A leucine, flanked by a phenylalanine and an isoleucine, sits midway along the strand that runs through this binding site. The target is a chemokine interleukin-8-like domain-containing protein from Leptobrachium leishanense, possibly just one domain of it, and the binder is a nanobody. All structures and outcomes here are computed predictions, and real binding may differ.

Target sequence: QVCEGINVGKISSCCTRVSANKIKETVVEFLIQKEDLPCVEAVIFITENGKIHCSRPNLPWVAHKMKEIM

Starting nanobody: QVQLVESGGGLVQAGDSLTLSCAASGRTFSNWPMGWFRQHPGKEREFVASIFGKRGYTYYADSVKGRFTISRDDVKNMVYLQMNSLKPEDTAVYYCAASDSVVGYDRADKYDYWGQGTQVTVSS

Predicted starting complex, target first:
């Protein structure tokens, strides 16, 4: 099915801030966002329920999660 | 060495369909944006369609929405553009492109890798 796009957050089409907190939900997808202000460097994780998380990219758990999804 | 090679362009009549293919080599792009852009004579490249993410999220320019479909085969590292109901105004050189980031998936200046283009000509 063709998707129209990804909406990261209600106010912005990108992550403008990131969290270091581990994600407890099952994550099924990641996307890479490079800095292009106001968009900050982020790994975007999408959970099985469609929730979007803006994660800090240079954390060991983030790297591990990305490898799991790959 | 990242390489993108387009194929499938040609001369068709208005109302016809055509499928463009893009073979990517040198790395896998399944989690990175891949897209199609086109350039009309004397104009800048304009966004046509993009696909990104493992689930295949897609975005289209308004002028092609409902007529064009972007898709991908991650095993073959191929991206396709199915073009239906072609119009003379679709005449352009079509480029395959790839990016390292989802920011600006519809902006040519945010794509780092480009093919050499394939000509599509739609006669009335």
């Amino acid at each position: 099915q063709v998707c129209e796009g990804i909406n990261v957050g209600k106010i912005s089409s990108c992550c403008t801030r990131v969290s270091a907190n581990k994600i407890k939900e099952t994550v099924v997808e990641f996307l890479i966002q490079k800095e292009d202000l106001p968009c900050v460097e982020a790994v975007i994780f999408i959970t099985e329920n469609g929730k979007i998380h803006c994660s800090r990219p240079n954390l060991p758990w983030v790297a591990h999660k990305m490898k799991e999804i790959m | 060495q990242v390489q993108l090679v387009e194929s499938g362009g040609g001369l068709v009549q208005a109302g016809d369909s055509l499928t463009l293919s893009c073979a990517a080599s040198g790395r896998t792009f399944s989690n990175w944006p891949m897209g199609w852009f086109r350039q009309h004579p004397g104009k800048e490249r304009e966004f046509v369609a993009s696909i990104f993410g493992k689930r295949g999220y897609t975005y289209y320019a308004d002028s092609v929405k409902g007529r064009f479909t972007i898709s991908r085969d991650d095993v073959k590292n191929m991206v396709y553009l199915q073009m239906n109901s072609l119009k003379p105004e679709d005449t352009a050189v079509y480029y395959c492109a790839a990016s390292d980031s989802v920011v600006g998936y519809d902006r040519a200046d945010k794509y780092d890798y480009w093919g050499q283009g394939t000509q599509v000509t739609v006669s009335s």

Residues are numbered sequentially along each chain, with no antibody numbering scheme. The central leucine is the target's Leu31, on a strand stretching from Val28 to Gln33. The nanobody's CDR1 meets target Phe30 and Ile32, CDR2 covers Glu29 and Leu31, and CDR3 follows the strand out to the loop bearing Lys34 and Asp36. Every replacement is made in the binder and judged against the baseline, the best design so far.

## Design 1: K54I

Lys54 in CDR2 hydrogen-bonds through its backbone to target Glu29 and also bonds to the backbone of Ile69. If the binder takes on K54I, its predicted engagement with the target is essentially preserved, and the baseline stays.

Isoleucine keeps the Glu29 bond and rests against Glu29 and Ile69. Nonpolar contact may offset the lost bond to Ile69, although binder Val102 also leaves target Gln33, and Arg107 loses its salt bridge to Asp36.

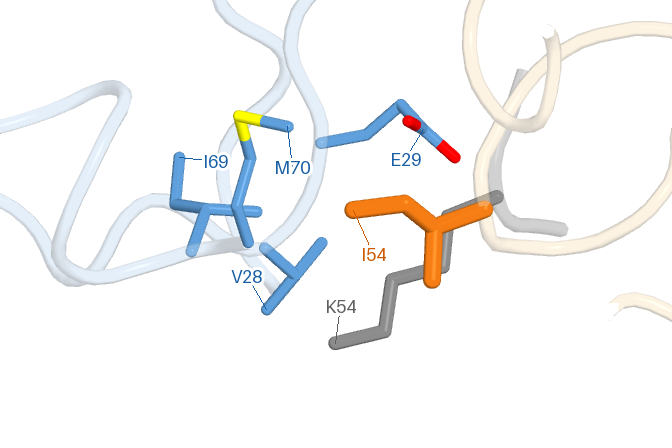
K54I near target Glu29 and Ile69, with the old side chain gray, the new one orange and target residues blue. Only one of the repeated predictions is pictured each time, with dashes for its possible hydrogen bonds; a bond that most other predictions lack is treated as absent in the text.

## Design 2: G53K and S101A

Gly53 in CDR2 only grazes target Glu29 and Leu31. Ser101 in CDR3 lies against target Lys34 and hydrogen-bonds to its backbone. There is reason to expect that G53K with S101A makes binding weaker, and neither is kept.

The model cannot place this binder reliably. Lysine may crowd the strand, and alanine has no hydroxyl to offer, but their effects cannot be separated here.

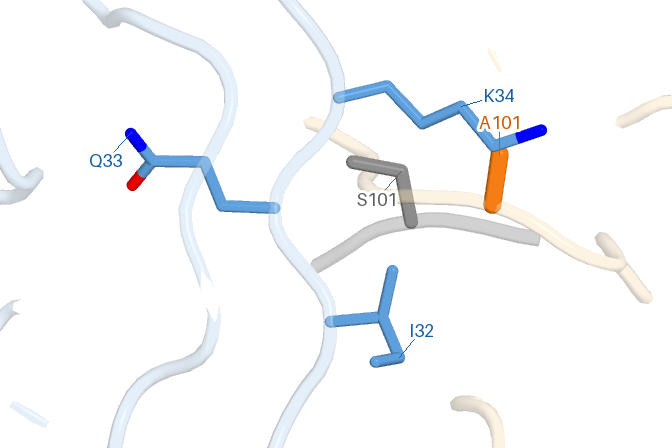
S101A laid onto the earlier design's pose, beside target Ile32, Gln33 and Lys34.

## Design 3: G53A

G53A adds just a methyl group where the binder's glycine skims target Glu29 and Leu31. Predicted affinity is compromised, so glycine stays.

No dependable binding position emerges. Trouble from so small an addition suggests either very little room or a backbone shape that only glycine adopts easily.

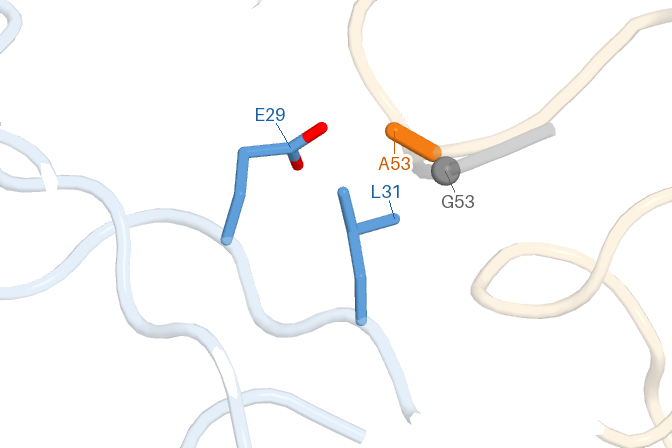
G53A beside target Glu29 and Leu31.

## Design 4: Y59K

Tyr59 in CDR2 has no lasting contact with the target. The Y59K variant comes out at about parity in predicted affinity and is not adopted.

Lysine finds no steady partner either, which probably explains why trading a ring for a charge matters so little in this baseline.

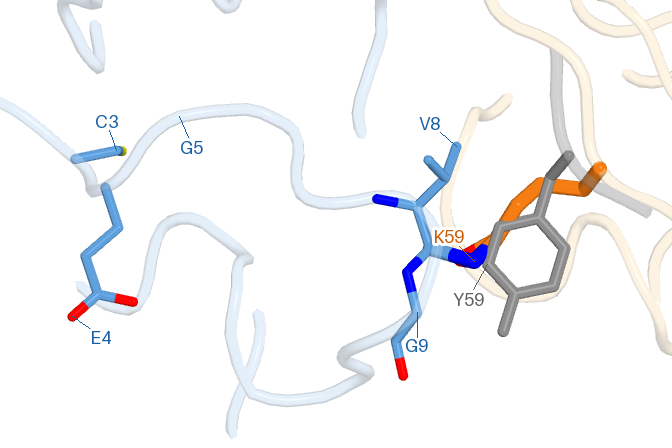
Y59K with target Cys3, Glu4, Gly5, Val8 and Gly9.

## Design 5: T28I and Y105W

Neither Thr28 in CDR1 nor Tyr105 in CDR3 holds a steady target contact. When T28I and Y105W are introduced, the complex is predicted to be tighter, and this becomes the baseline.

Ile28 stays uninvolved, while Trp105 lies against target Gly9 and Lys10 and hydrogen-bonds to the backbone of Val8. Binder Tyr59 now bonds to the backbone of target Ile6, and Asp106 pairs with Lys10. Binder Trp32 loses target Ile32, and Arg107 loses Asp36. The indole, with its broad face and NH donor, plausibly helps secure the target's N-terminal loop, though neither replacement is tested alone.

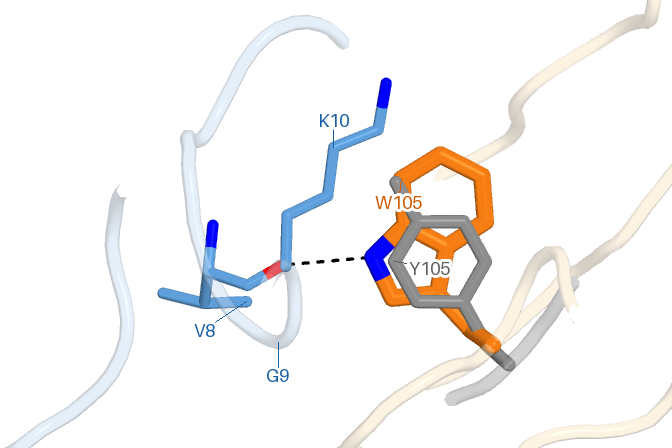
Y105W beside target Val8, Gly9 and Lys10.

## Design 6: P33A and T58H

Pro33 in CDR1 has no steady contact, and Thr58 in CDR2 only brushes target Cys3 and Glu4. With P33A and T58H, the modelled engagement is enhanced, and both enter the baseline.

Ala33 makes no steady contact either. His58 rests on target Cys3, bonds to its backbone, and forms a main-chain hydrogen bond with Gly5. Binder Ser101 gains a bond to target Ile32, Val103 reaches Lys34, and Arg107 regains Asp36. Binder Asn31 loses its bond to Phe30, and Val102 loses Gln33. Histidine's polar ring seems suited to exposed backbone, but removing proline could also help by relaxing CDR1.

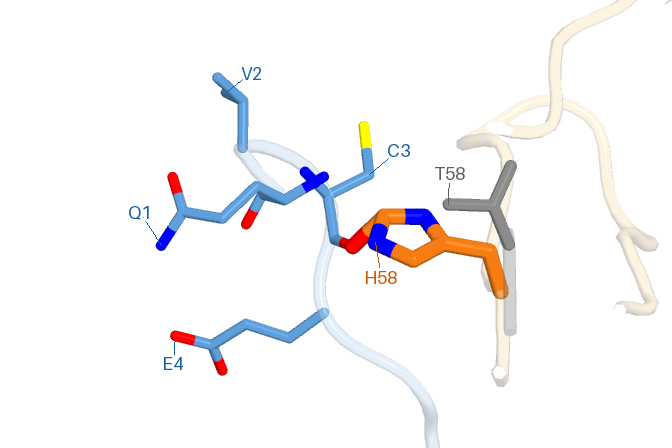
T58H beside target Gln1, Val2, Cys3 and Glu4.

## Design 7: G53N and W105S

Binder Gly53 sits just at the edge of target Glu29 and Leu31, while Trp105 engages Val8, Gly9 and Lys10. G53N with W105S is expected to make binding much weaker, and the baseline stands.

The prediction settles on no trustworthy arrangement. Serine cannot cover the loop as an indole does, but replacing Gly53 could be enough by itself.

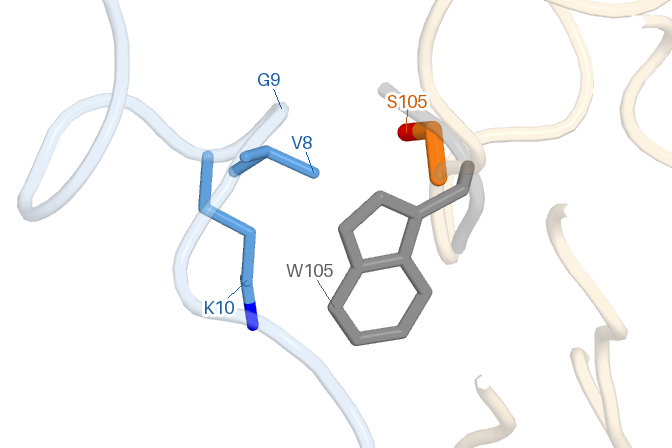
W105S laid onto the earlier design's pose, beside target Val8, Gly9 and Lys10.

## Design 8: F52H

Phe52 in CDR2 spans target Val8 and Leu31, linking the N-terminal loop and the strand. With F52H, predicted affinity is severely compromised, and phenylalanine is retained.

Histidine keeps Leu31 but loses Val8, and binder Asp106 parts from target Lys10. New contacts from binder His58 to Val2 and Tyr59 to Asn7 do not compensate. A smaller, more polar ring is probably a poor match for this hydrophobic patch.

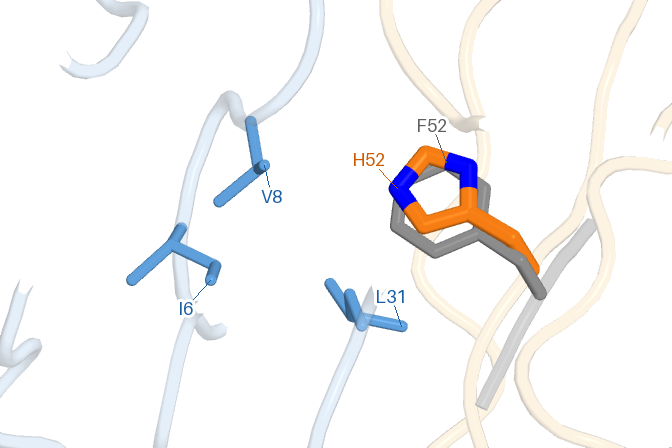
F52H beside target Ile6, Val8 and Leu31.

## Design 9: R55N and R107H

Arg55 in CDR2 leans on target Val28, and Arg107 in CDR3 forms a salt bridge with Asp36. The variant with R55N and R107H shows a large loss of predicted affinity and is dropped.

Asn55 hardly reaches target Glu29, and His107 only skims Ile11. Binder Tyr57 and Tyr59 both leave target Ile6, the former picking up Val8 and Leu31, the latter Asn7. Lost reach and positive charge may both matter, but the blame cannot be divided.

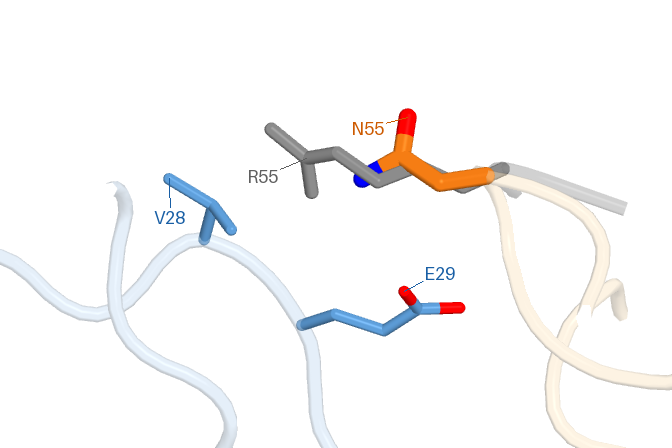
R55N beside target Val28 and Glu29.

## Design 10: G53D and Y59A

Binder Gly53 lightly touches target Glu29 and Leu31. Tyr59 by now lies along Gly5 and Ile6 and bonds to the Ile6 backbone. When G53D and Y59A are introduced, the computed complex is far weaker, so neither is carried forward.

The binder's placement is uncertain. Aspartate brings bulk and a like charge near Glu29, while alanine removes a ring that now makes contact. The earlier tolerance of Y59K, seen before that contact formed, is little guide here.

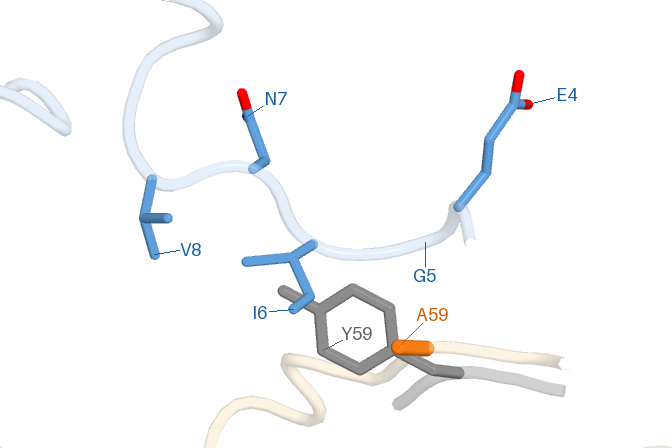
Y59A laid onto the earlier design's pose, beside target Glu4 through Val8.

## Design 11: F29T

The binder's Phe29, in CDR1, makes no sustained target contact. If the binder takes on F29T, its engagement is predicted to be enhanced, and this design becomes the baseline.

Threonine does not engage the target either, and binder Tyr59 no longer rests against Ile6, though it keeps the hydrogen bond. The contacts do not explain the gain; an indirect effect on CDR1 shape is possible.

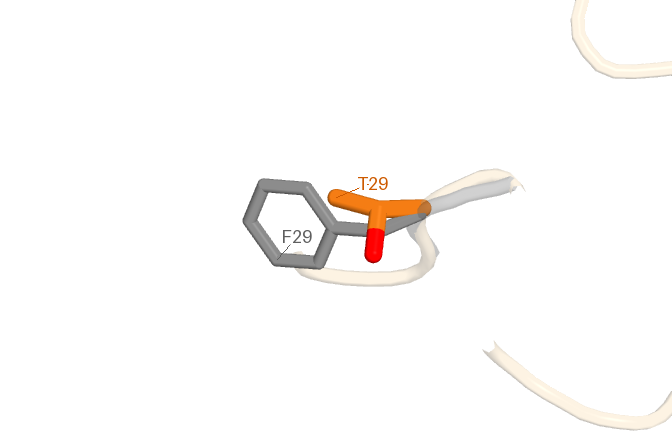
F29T, with no target residue close enough to be drawn.

## Design 12: D106E

Asp106 in CDR3 forms a salt bridge with target Lys10. There is reason to expect that D106E makes binding much weaker, so aspartate remains.

Glutamate touches Lys10 without forming the bridge. Binder Ser101 loses its bond to target Ile32, while Tyr59 gains one to the Asn7 backbone. The charge is unchanged, so the extra methylene probably misplaces the carboxylate.

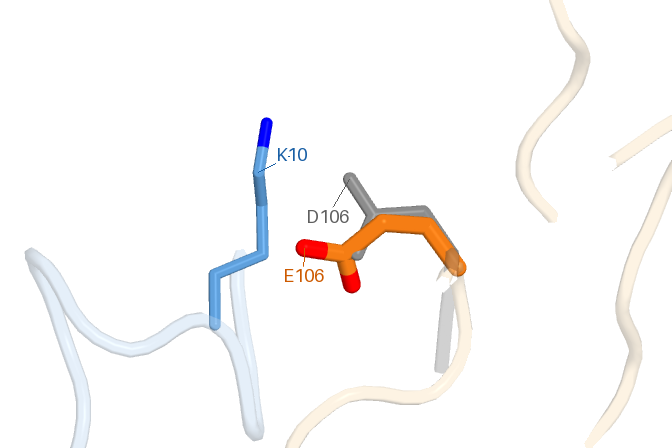
D106E beside target Lys10.

## Design 13: G104R

Gly104 in CDR3 shares a main-chain hydrogen bond with target Gly9. Predicted affinity for G104R is compromised, and the baseline is unchanged.

Arginine keeps that bond, contacts target Ile11, bonds to the Leu37 backbone and forms a salt bridge with Asp36. However, binder Arg107 loses Asp36, Asp106 loses Lys10, and Tyr59 loses its bond to Ile6. The new arginine appears to compete for a partner already served, unsettling the surrounding network.

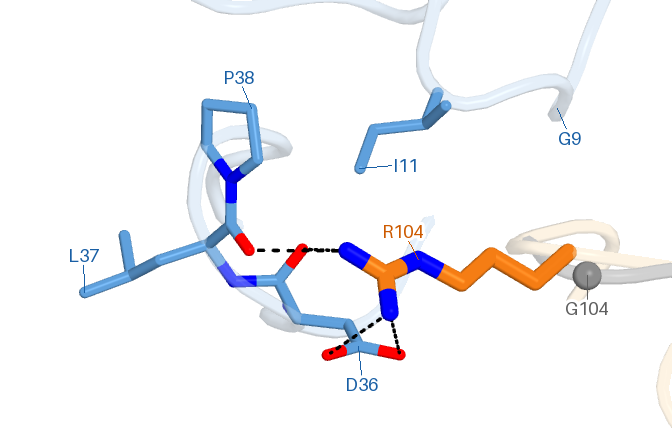
G104R among target Gly9, Ile11, Asp36, Leu37 and Pro38.

## Design 14: N31K and G53L

Asn31 in CDR1 rests against target Phe30, and binder Gly53 grazes Glu29 and Leu31. Combining N31K and G53L gives a steep loss in predicted affinity, and both are discarded.

No credible bound arrangement is found. Leucine might seem a natural partner for target Leu31, but probably does not fit. The lysine's own effect is unknown.

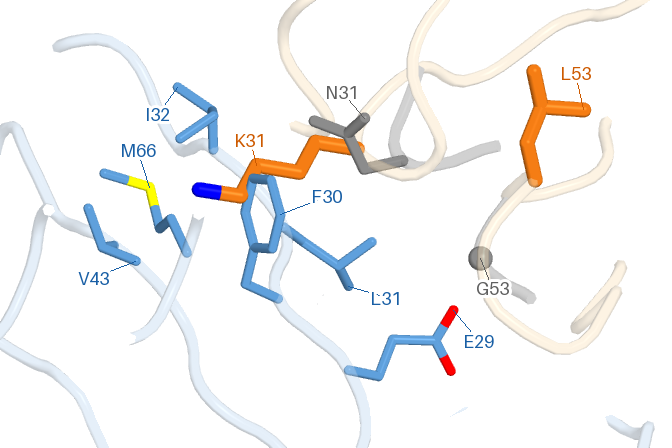
N31K and G53L laid onto the earlier design's pose, with target Glu29 through Ile32, Val43 and Met66.

## Design 15: G53K

G53K now appears alone, at the binder glycine that skims target Glu29 and Leu31. When it is introduced, the complex is predicted to be far weaker, and glycine stays.

The model again fails to seat the binder with confidence, despite the opposite charge on Glu29. Small, polar, hydrophobic and charged replacements all share this result, which points to space or backbone geometry as the constraint.

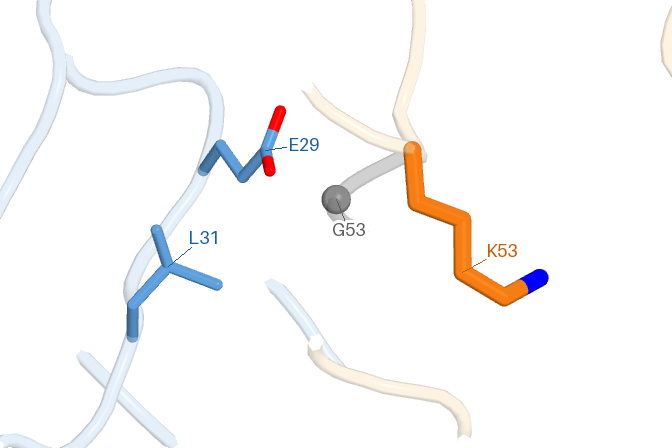
G53K beside target Glu29 and Leu31.

## Design 16: S101K and G104R

Binder Ser101 lies against target Lys34 and bonds to the backbones of Ile32 and Lys34, while Gly104 bonds to Gly9. With S101K and G104R, predicted engagement is badly impaired, and the baseline holds.

No reliable complex is obtained. G104R alone costs less and still yields a defined interface, so S101K likely adds harm by removing the hydroxyl and placing a long positive side chain beside Lys34.

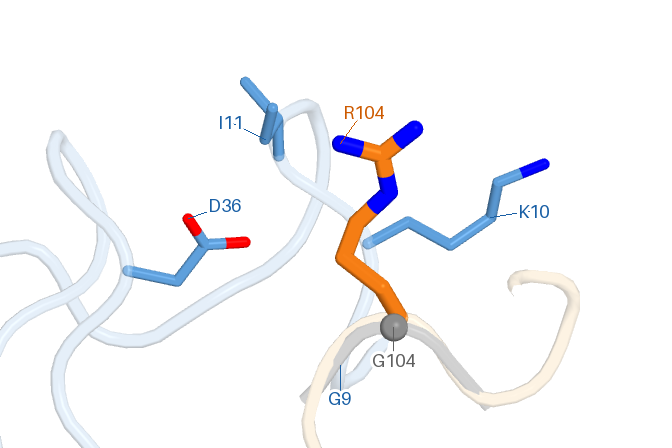
G104R laid onto the earlier design's pose, with target Gly9, Lys10, Ile11 and Asp36.

## Design 17: N31I

Binder Asn31 sits against the ring of target Phe30. N31I is expected to make binding much weaker and is not kept.

Isoleucine touches both Phe30 and Leu31, so the contacts do not account for the loss. Its branched side chain may suit the CDR1 backbone poorly.

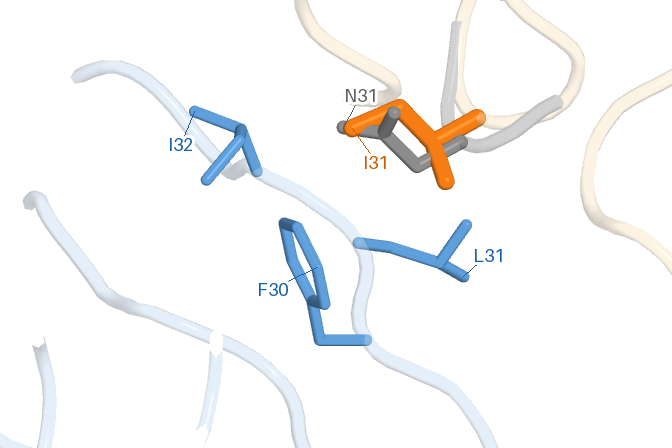
N31I beside target Phe30, Leu31 and Ile32.

## The resulting binder

Design 11 is the best overall, carrying T28I, F29T, P33A, T58H and Y105W. It is predicted to bind far better than the starting nanobody, with a confidently modelled interface.

Final sequence: QVQLVESGGGLVQAGDSLTLSCAASGRITSNWAMGWFRQHPGKEREFVASIFGKRGYHYYADSVKGRFTISRDDVKNMVYLQMNSLKPEDTAVYYCAASDSVVGWDRADKYDYWGQGTQVTVSS

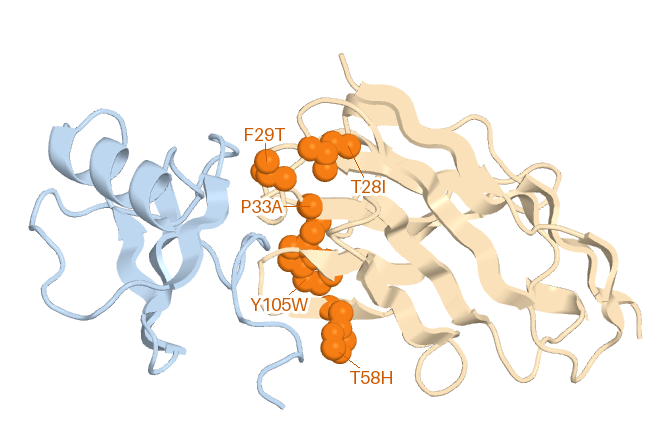
The whole final complex, with the target pale blue, the binder pale orange and side chains that differ from the start as orange spheres.

The predictions favor a binder that holds the central strand and the N-terminal loop together. At the strand, they favor a hydrophobic ring at binder position 52, spanning target Leu31 and Val8, with glycine beside it at 53. Binder Asn31 meets Phe30, while Ser101 and Val102 hydrogen-bond to the strand's backbone and Val103 covers Gln33 and the loop beyond. Position 54 tolerates lysine or isoleucine in the starting design.

Along the target's N-terminal loop, the favored design presents rings and hydrogen-bonding groups from binder Tyr57, His58, Tyr59 and Trp105, with Gly104 left small. The gains with His58 and Trp105 each come alongside a CDR1 replacement, and threonine is favored at binder position 29 for reasons that remain unclear. Charges are paired closely: binder Asp106 with target Lys10, Asp100 with Lys34, and Arg107 and Lys110 with Asp36.

The predictions argue against any side chain at binder position 53, histidine at 52, isoleucine at 31, a longer acid at 106, arginine at 104 and probably lysine at 101. They favor preserving the fit of this network over adding contacts that displace it.